Biochemist: How does a small protein cover a helical surface where greasy side chains lie among charged ones, without stranding a charge away from water?

Structural biologist: That is the problem posed by this site on the Apea-like HEPN domain-containing protein from Ruminococcus gnavus. Every structure and binding effect here is computed, and none is measured.

Biochemist: The target sequence is: MGDTKITVDVKCAFLIELSETLVEVLKAYTNSFQKLKPGNGTSLKACVKALIEEYGKDIFEREMEANEKEFLSTVINSRVRIMHIKRNQKIKYFDGNESVLYILKLSLLYRRILLEILGVEKQVYVDKLRKCVSRLNRWNDTLDKFLLRL

The starting minibinder, our initial reference, is: MDKELLKLLKELLETGSSSGIKKFAKYLSEEFDKFASKKEKDYSKYAEAQFIIETTVISLLKKDYKKKKKKKKGSKKIVAGLSRASKYAKKK

Computed backbone of the complex, before any changes:
Amino acid sequence: MGDTKITVDVKCAFLIELSETLVEVLKAYTNSFQKLKPGNGTSLKACVKALIEEYGKDIFEREMEANEKEFLSTVINSRVRIMHIKRNQKIKYFDGNESVLYILKLSLLYRRILLEILGVEKQVYVDKLRKCVSRLNRWNDTLDKFLLRL
Amino acid sequence: MDKELLKLLKELLETGSSSGIKKFAKYLSEEFDKFASKKEKDYSKYAEAQFIIETTVISLLKKDYKKKKKKKKGSKKIVAGLSRASKYAKKK
């Protein structure tokens, strides 16, 4: 019987995939995003990395400082694993709590990008965003082990 | 609250007006304050709400972008609103 309920890891994977769509939208409507590679051949990893570097350094500061390569690989693996079930099970990907955490951090990133597309000055929201990030980082501290795994 | 976001987004996409842009941007900015101060302890419930919002918003933007490729200049009002946002962002 088909299950219509979507699990958090599938939701996180879908949100990661949406980074490619958001890059397409940004390239069509903003000059600030024209620094990315041409749309042809742009990988999911390149999209995620570019969005984090341009708009999300503060949101993902802890992950990128701990181990950028392993974090970005884990993000991509979390999307790829959902779509390609015969992939190597030894690869790192987000567990359930990590999926919740990164749905929320990706939401902060995407919302900041939407505000930038709409032309809102950073001063309007940056302190508010910092408080949101602090809250998620404090919750991450209670989750025990993800940053140690990086 | 989710209904209000969708209403504001659809208004923005239909009109492309600077009033619609300001209303939608204000809503998005105020949502950061609500998240930062909210006492919700079940983060998975909050993540489900945010997943719905982000997928809905980005899907509607993609749909608008695809309409640009199919339609003549009649649909440029929505694109003009987004282009105005791009020009404002460059001044930073």

What happens with aspartate in place of the binder's Ala36?

Structural biologist: Ala36, in helix 2, rests against the target's Lys131 and Cys132. The mutation is predicted to be beneficial, and this variant becomes the reference. Asp36 forms a salt bridge and a backbone hydrogen bond with target Arg135. A carboxylate probably suits this positively charged neighbourhood, although nearby contacts shift too.

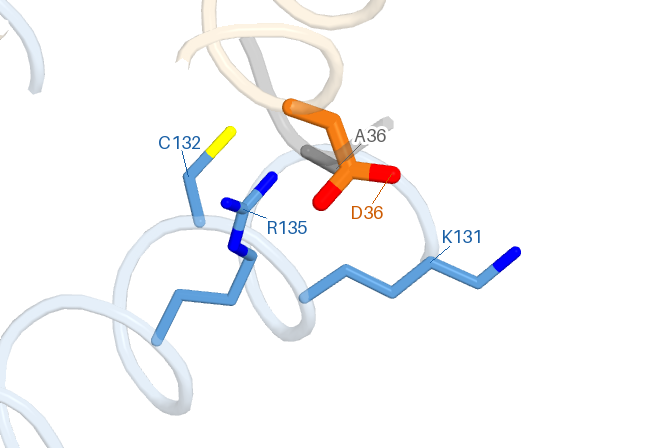
Aspartate in place of Ala36 near Lys131, Cys132 and Arg135, with the old side chain gray, the new one orange and target residues blue. Throughout, dashed lines are the polar contacts of just the one model drawn; the text goes by what most predictions agree on, which may be fewer bonds.

Biochemist: And glutamine in place of Leu28, with methionine in place of both Glu40 and Leu82?

Structural biologist: Leu28 lies against the target's Arg111, Leu114 and Leu115, Glu40 against its Trp139, and Leu82 against its Tyr29. Predicted affinity decreases sharply. The methionines keep those partners, while Gln28 hydrogen-bonds to Arg111 and loses Leu114. A polar amide among leucines may be costly, but the mutations can't be separated.

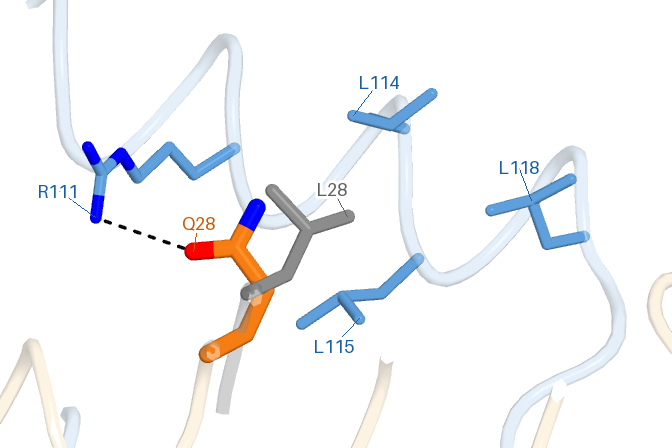
Glutamine in place of Leu28, with target Arg111, Leu114, Leu115 and Leu118.

Biochemist: What about glycine in place of Ala85?

Structural biologist: Ala85, in helix 4, only grazes target Leu118. The change is predicted to be neutral, so the reference stands. Gly85 just brushes target Gly119, and the missing methyl apparently contributed little.

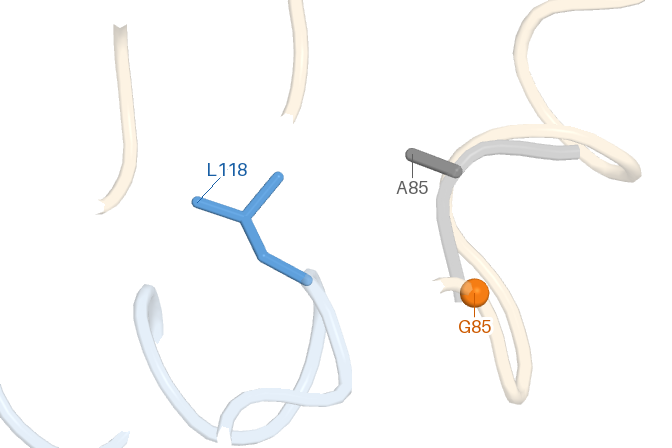
Glycine in place of Ala85 near target Leu118, with the old binder superimposed on the new pose.

Biochemist: Isoleucine in place of Leu82?

Structural biologist: Leu82, in the same helix, leans on target Tyr29. Predicted affinity is essentially unchanged, and leucine stays. Ile82 keeps Tyr29 and adds target Ile117, so this spot seems to accept either hydrophobic shape.

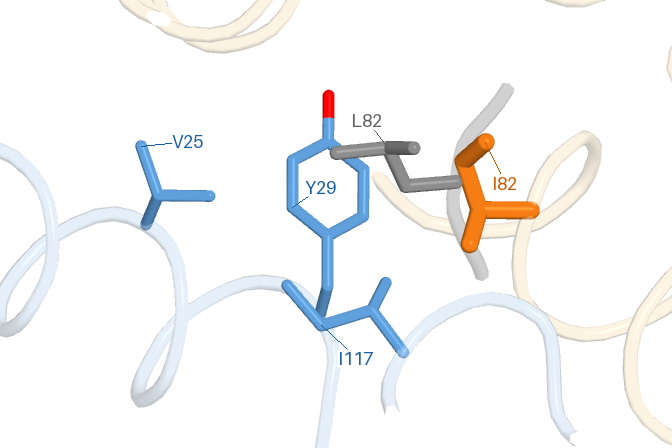
Isoleucine in place of Leu82, with target Val25, Tyr29 and Ile117.

Biochemist: How does valine in place of Ala47 fare?

Structural biologist: Ala47, in helix 3, sits against the target's Ile103 and Leu104. Valine is predicted to be strongly deleterious. The variant has no reliable modelled arrangement on the target, so its contacts are unknown. A branched side chain may be too large where the helices meet.

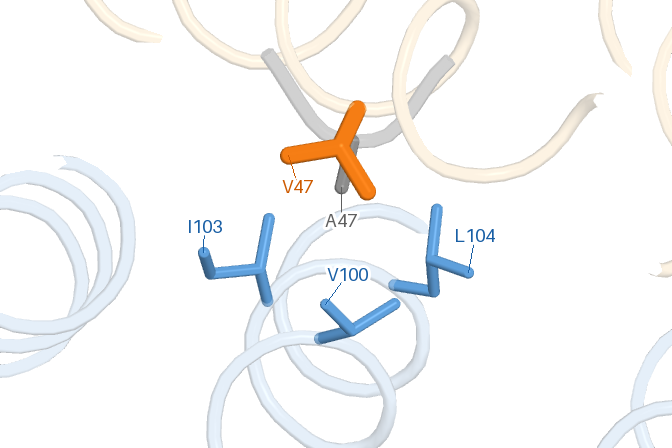
Valine in place of Ala47, with target Val100, Ile103 and Leu104.

Biochemist: Tyrosine in place of Asp33?

Structural biologist: Asp33, in helix 2, makes a salt bridge with target Lys128. The modelled interaction gets much weaker. Tyr33 touches the target's Leu108, Tyr125, Lys128, Leu129 and Cys132, but the charge pair is gone. The binder's Phe32 already covers that patch and now loses Tyr125, which suggests the rings compete for space.

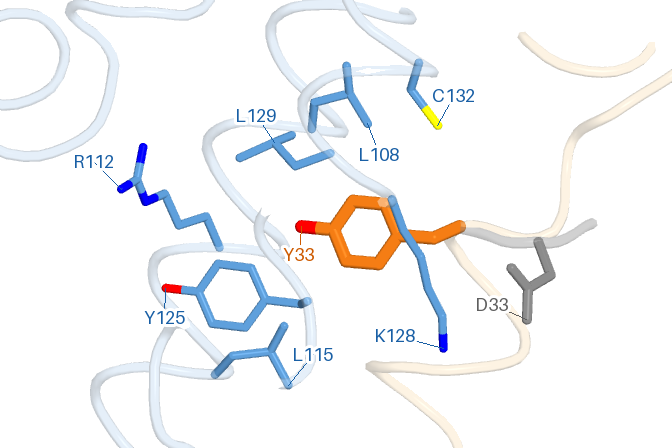
Tyrosine in place of Asp33, with target residues including Leu108, Tyr125 and Lys128.

Biochemist: Suppose we have lysine in place of Phe24, methionine in place of Phe32 and tyrosine in place of Ser37?

Structural biologist: All are in helix 2. Phe24 contacts target Leu118, and Ser37 skims target Arg135. Phe32 nestles among the target's Leu108, Arg111, Leu115, Tyr125, Lys128, Leu129 and Cys132. The combination is predicted to be very harmful, and no trustworthy complex emerges. Removing aromatic rings from hydrophobic surfaces is a plausible cause, though no single mutation can be blamed.

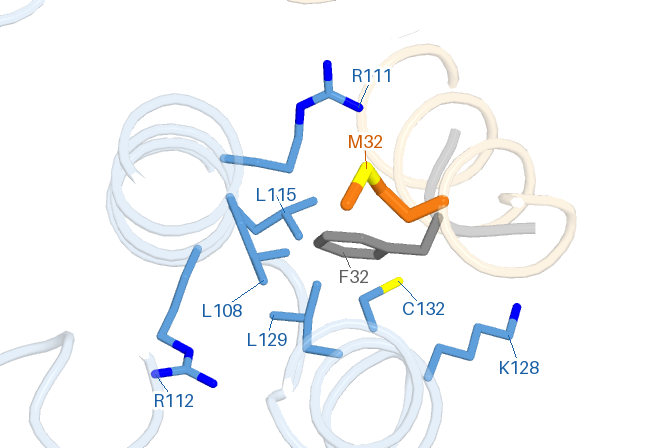
Methionine in place of Phe32, with target residues including Leu108, Leu115, Leu129 and Cys132.

Biochemist: What does valine in place of Phe35 do?

Structural biologist: Phe35, also in helix 2, spans the target's Leu104, Cys132 and Leu136. Predicted affinity decreases greatly. Val35 retains only Cys132. It is hydrophobic, but presumably too short to reach the leucines.

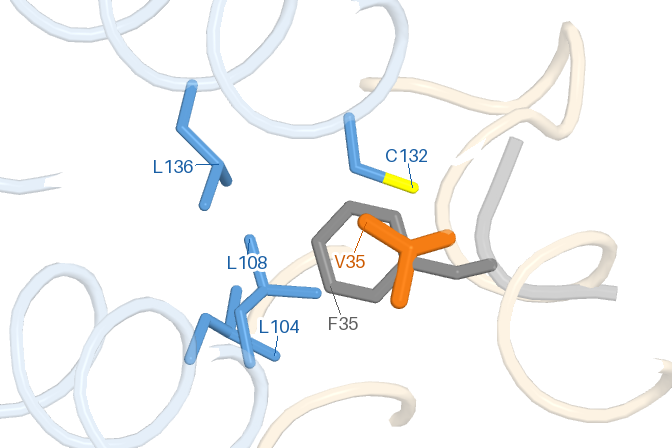
Valine in place of Phe35, with target Leu104, Leu108, Cys132 and Leu136.

Biochemist: Take arginine in place of Glu40, phenylalanine in place of Glu54 and glutamine in place of Val79.

Structural biologist: Glu40 touches target Trp139, and Val79 has no consistent partner. Glu54, in helix 3, lies against target Tyr110, hydrogen-bonds to its Ser107 and forms a salt bridge with its Arg111. Together these mutations are predicted to be deleterious. Arg40 loses Trp139, while Gln79 meets target Tyr29. Phe54 stays against the old partners and adds target Leu114, but cannot replace the polar bonds. That may matter, though the effects are entangled.

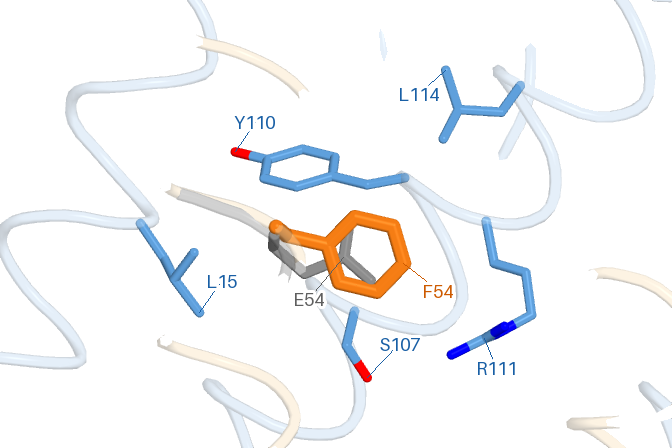
Phenylalanine in place of Glu54, with target residues including Ser107, Tyr110, Arg111 and Leu114.

Biochemist: And isoleucine in place of Ser29?

Structural biologist: In the reference, still the Asp36 variant, this helix 2 serine makes only glancing contact with the target's Leu115, Val124, Tyr125 and Lys128. The modelled interaction gets stronger, and Ile29 joins the reference. It settles against Leu115 and Lys128, probably filling space that serine leaves open, since lysine's hydrocarbon stem can also be a packing surface. Elsewhere, binder Lys66 gains a salt bridge with target Glu24, while hydrogen bonds to target Ser107 disappear.

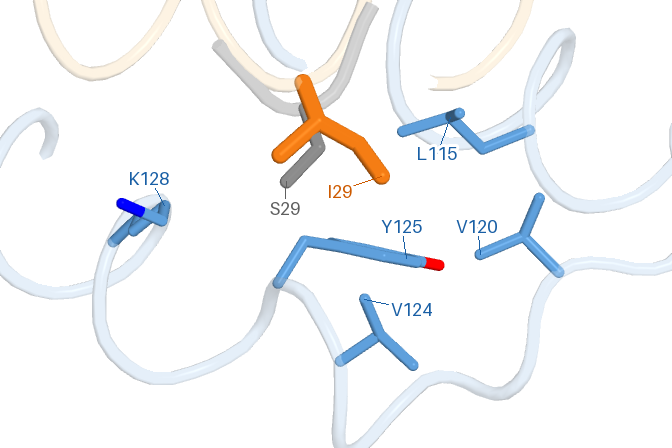
Isoleucine in place of Ser29, with target Leu115, Val120, Val124, Tyr125 and Lys128.

Biochemist: Tryptophan in place of Glu48?

Structural biologist: Glu48, in helix 3, forms a salt bridge with target Lys11. This variant is predicted to be highly deleterious. Trp48 touches the target's Asp3, Ile6 and Lys11, but the bridge is lost, as is the one from binder Lys66. Extra surface apparently does not make up for the missing charge pairing.

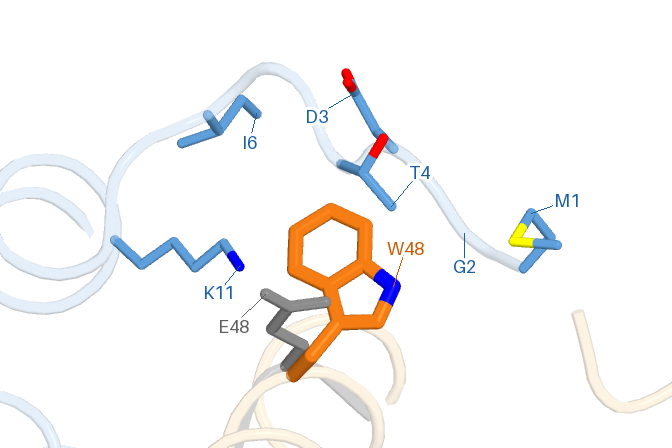
Tryptophan in place of Glu48, with target residues including Asp3, Ile6 and Lys11.

Biochemist: What about glycine in place of Ala47?

Structural biologist: The alanine still rests on the target's Ile103 and Leu104. Predicted affinity decreases steeply. Gly47 scarcely reaches either, and glycine also tends to destabilise helices. Taken with the valine result, this suggests a space that a methyl group fits closely.

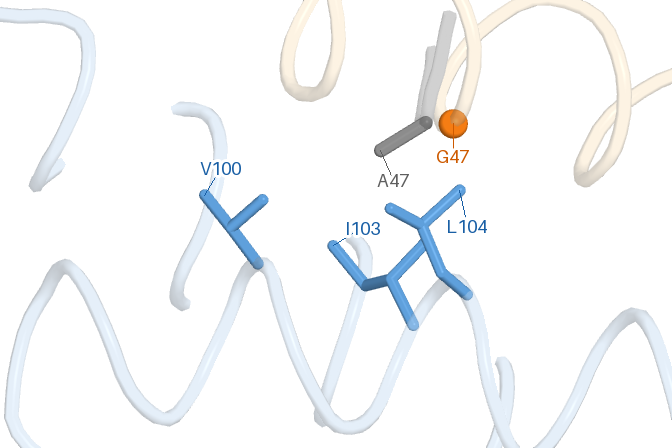
Glycine in place of Ala47, with target Val100, Ile103 and Leu104.

Biochemist: Consider leucine in place of Phe35, histidine in place of Asp64 and glutamine in place of Val79.

Structural biologist: Phe35 covers the target's Leu104, Cys132 and Leu136, Asp64 hydrogen-bonds to its Tyr29, and Val79 brushes its Ala28. The set is predicted to be harmful. Leu35 keeps Cys132 and Leu136 but misses Leu104, and neither His64 nor Gln79 holds a lasting contact. Shorter reach at position 35 would fit the earlier valine there, but the lost hydrogen bond could also contribute.

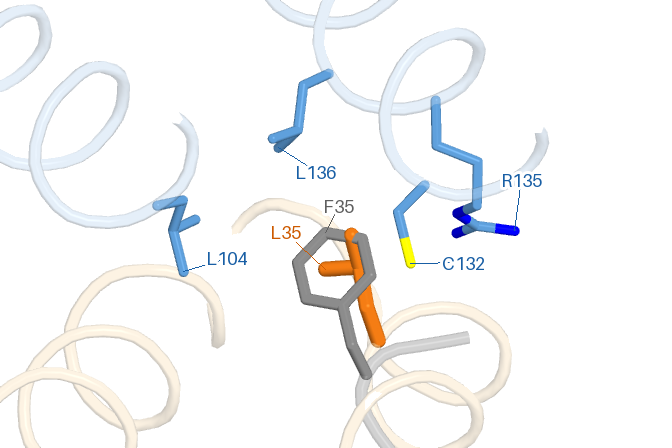
Leucine in place of Phe35, with target Leu104, Cys132, Arg135 and Leu136.

Biochemist: Arginine in place of Lys62?

Structural biologist: Lys62, in helix 3, lies against target Thr21 and forms a salt bridge with target Glu24. The swap is predicted to be harmless but no improvement, so lysine remains. Arg62 preserves both interactions, suggesting that either long, positive side chain serves.

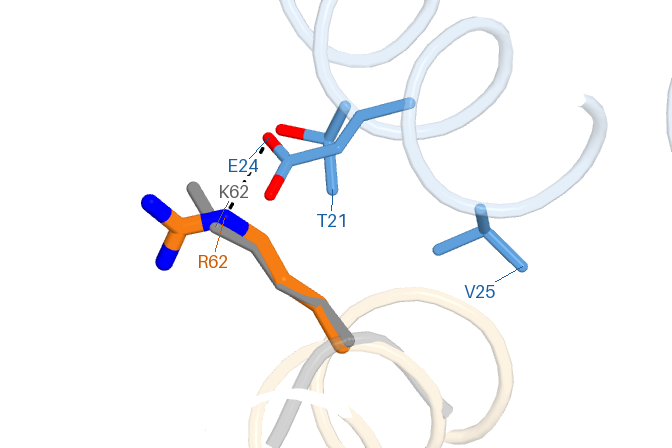
Arginine in place of Lys62, with target Thr21, Glu24 and Val25.

Biochemist: Serine in place of Ala89?

Structural biologist: Ala89, in helix 4, has no regular contact with the target. The mutation is predicted to be neutral and is not kept. Ser89 finds no partner either, probably because it lies outside the interface.

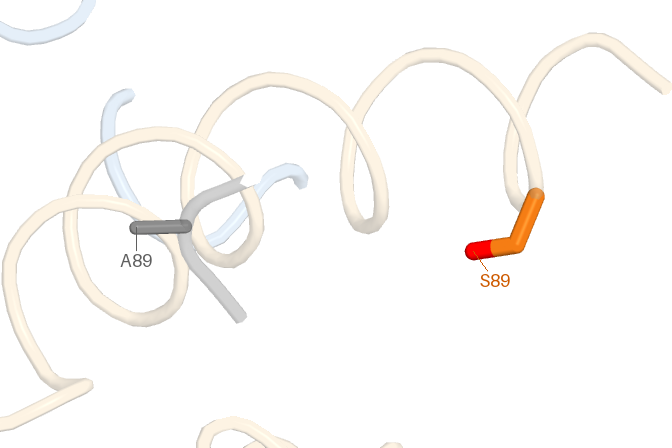
Serine in place of Ala89, with the old binder superimposed on the new pose and no target residue close enough to draw.

Biochemist: And histidine in place of Glu54, leucine in place of Ser59 and glycine in place of Ala85?

Structural biologist: Glu54 lies against the target's Ser107 and Tyr110 and pairs with its Arg111. Neither Ser59, in helix 3, nor Ala85 touches the target consistently. Predicted affinity increases, and this variant becomes the reference. His54 gives up the salt bridge but hydrogen-bonds to Arg111 and the backbone of Ser107, which phenylalanine's ring cannot do. Leu59 reaches the target's Phe14 and Leu18. Gly85 remains out of contact and was neutral alone, so the gain probably comes from His54, Leu59 or both.

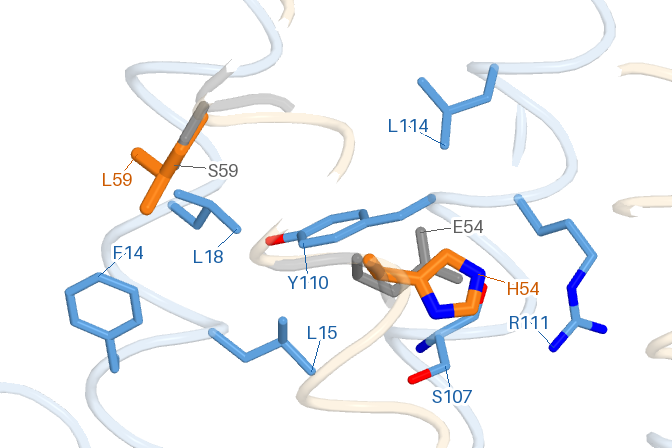
Histidine in place of Glu54 and leucine in place of Ser59, with target residues including Phe14, Leu18, Ser107 and Arg111.

Biochemist: Which design comes out best overall?

Structural biologist: That one, carrying Ile29, Asp36, His54, Leu59 and Gly85. Its predicted binding is far stronger than the starting design's, and its interface is modelled with confidence. Its sequence is: MDKELLKLLKELLETGSSSGIKKFAKYLIEEFDKFDSKKEKDYSKYAEAQFIIHTTVILLLKKDYKKKKKKKKGSKKIVAGLSRGSKYAKKK

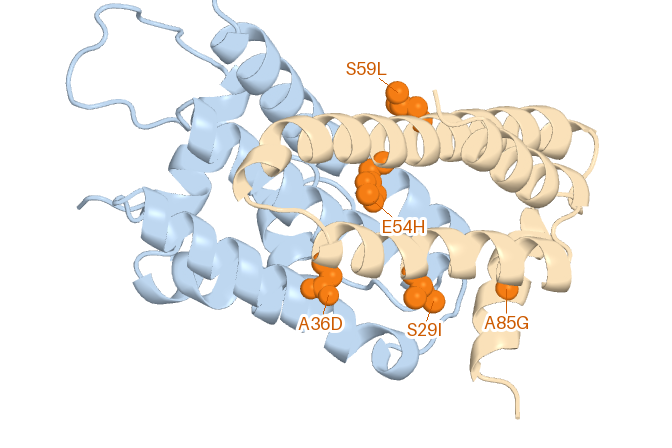
The final complex, with the target pale blue, the binder pale orange and side chains that differ from the start as orange spheres.

Biochemist: So what does this target want from a binder?

Structural biologist: The predictions favor a close hydrophobic fit along binder helices 2 and 3. Phe35 reaches target Cys132 and Leu136, Ile29 meets target Leu115, and Ala47 fits against target Ile103 and Leu104. Leu28, Phe32 and Leu59 also cover hydrophobic surface, though they were changed only alongside other positions.

Around that core, the predictions favor complementary charges: binder Asp33 with target Lys128, Asp36 with Lys131 and Arg135, and Glu48 with Lys11. Binder position 54 seems to suit a side chain that can bond with target Arg111, while position 62 accepts lysine or arginine. The conservative changes tried in helix 4 matter little.

The predictions argue against shortening Phe35, enlarging or trimming Ala47, and trading the salt bridges of Asp33 or Glu48 for bulky aromatic rings, even when those rings touch more of the target.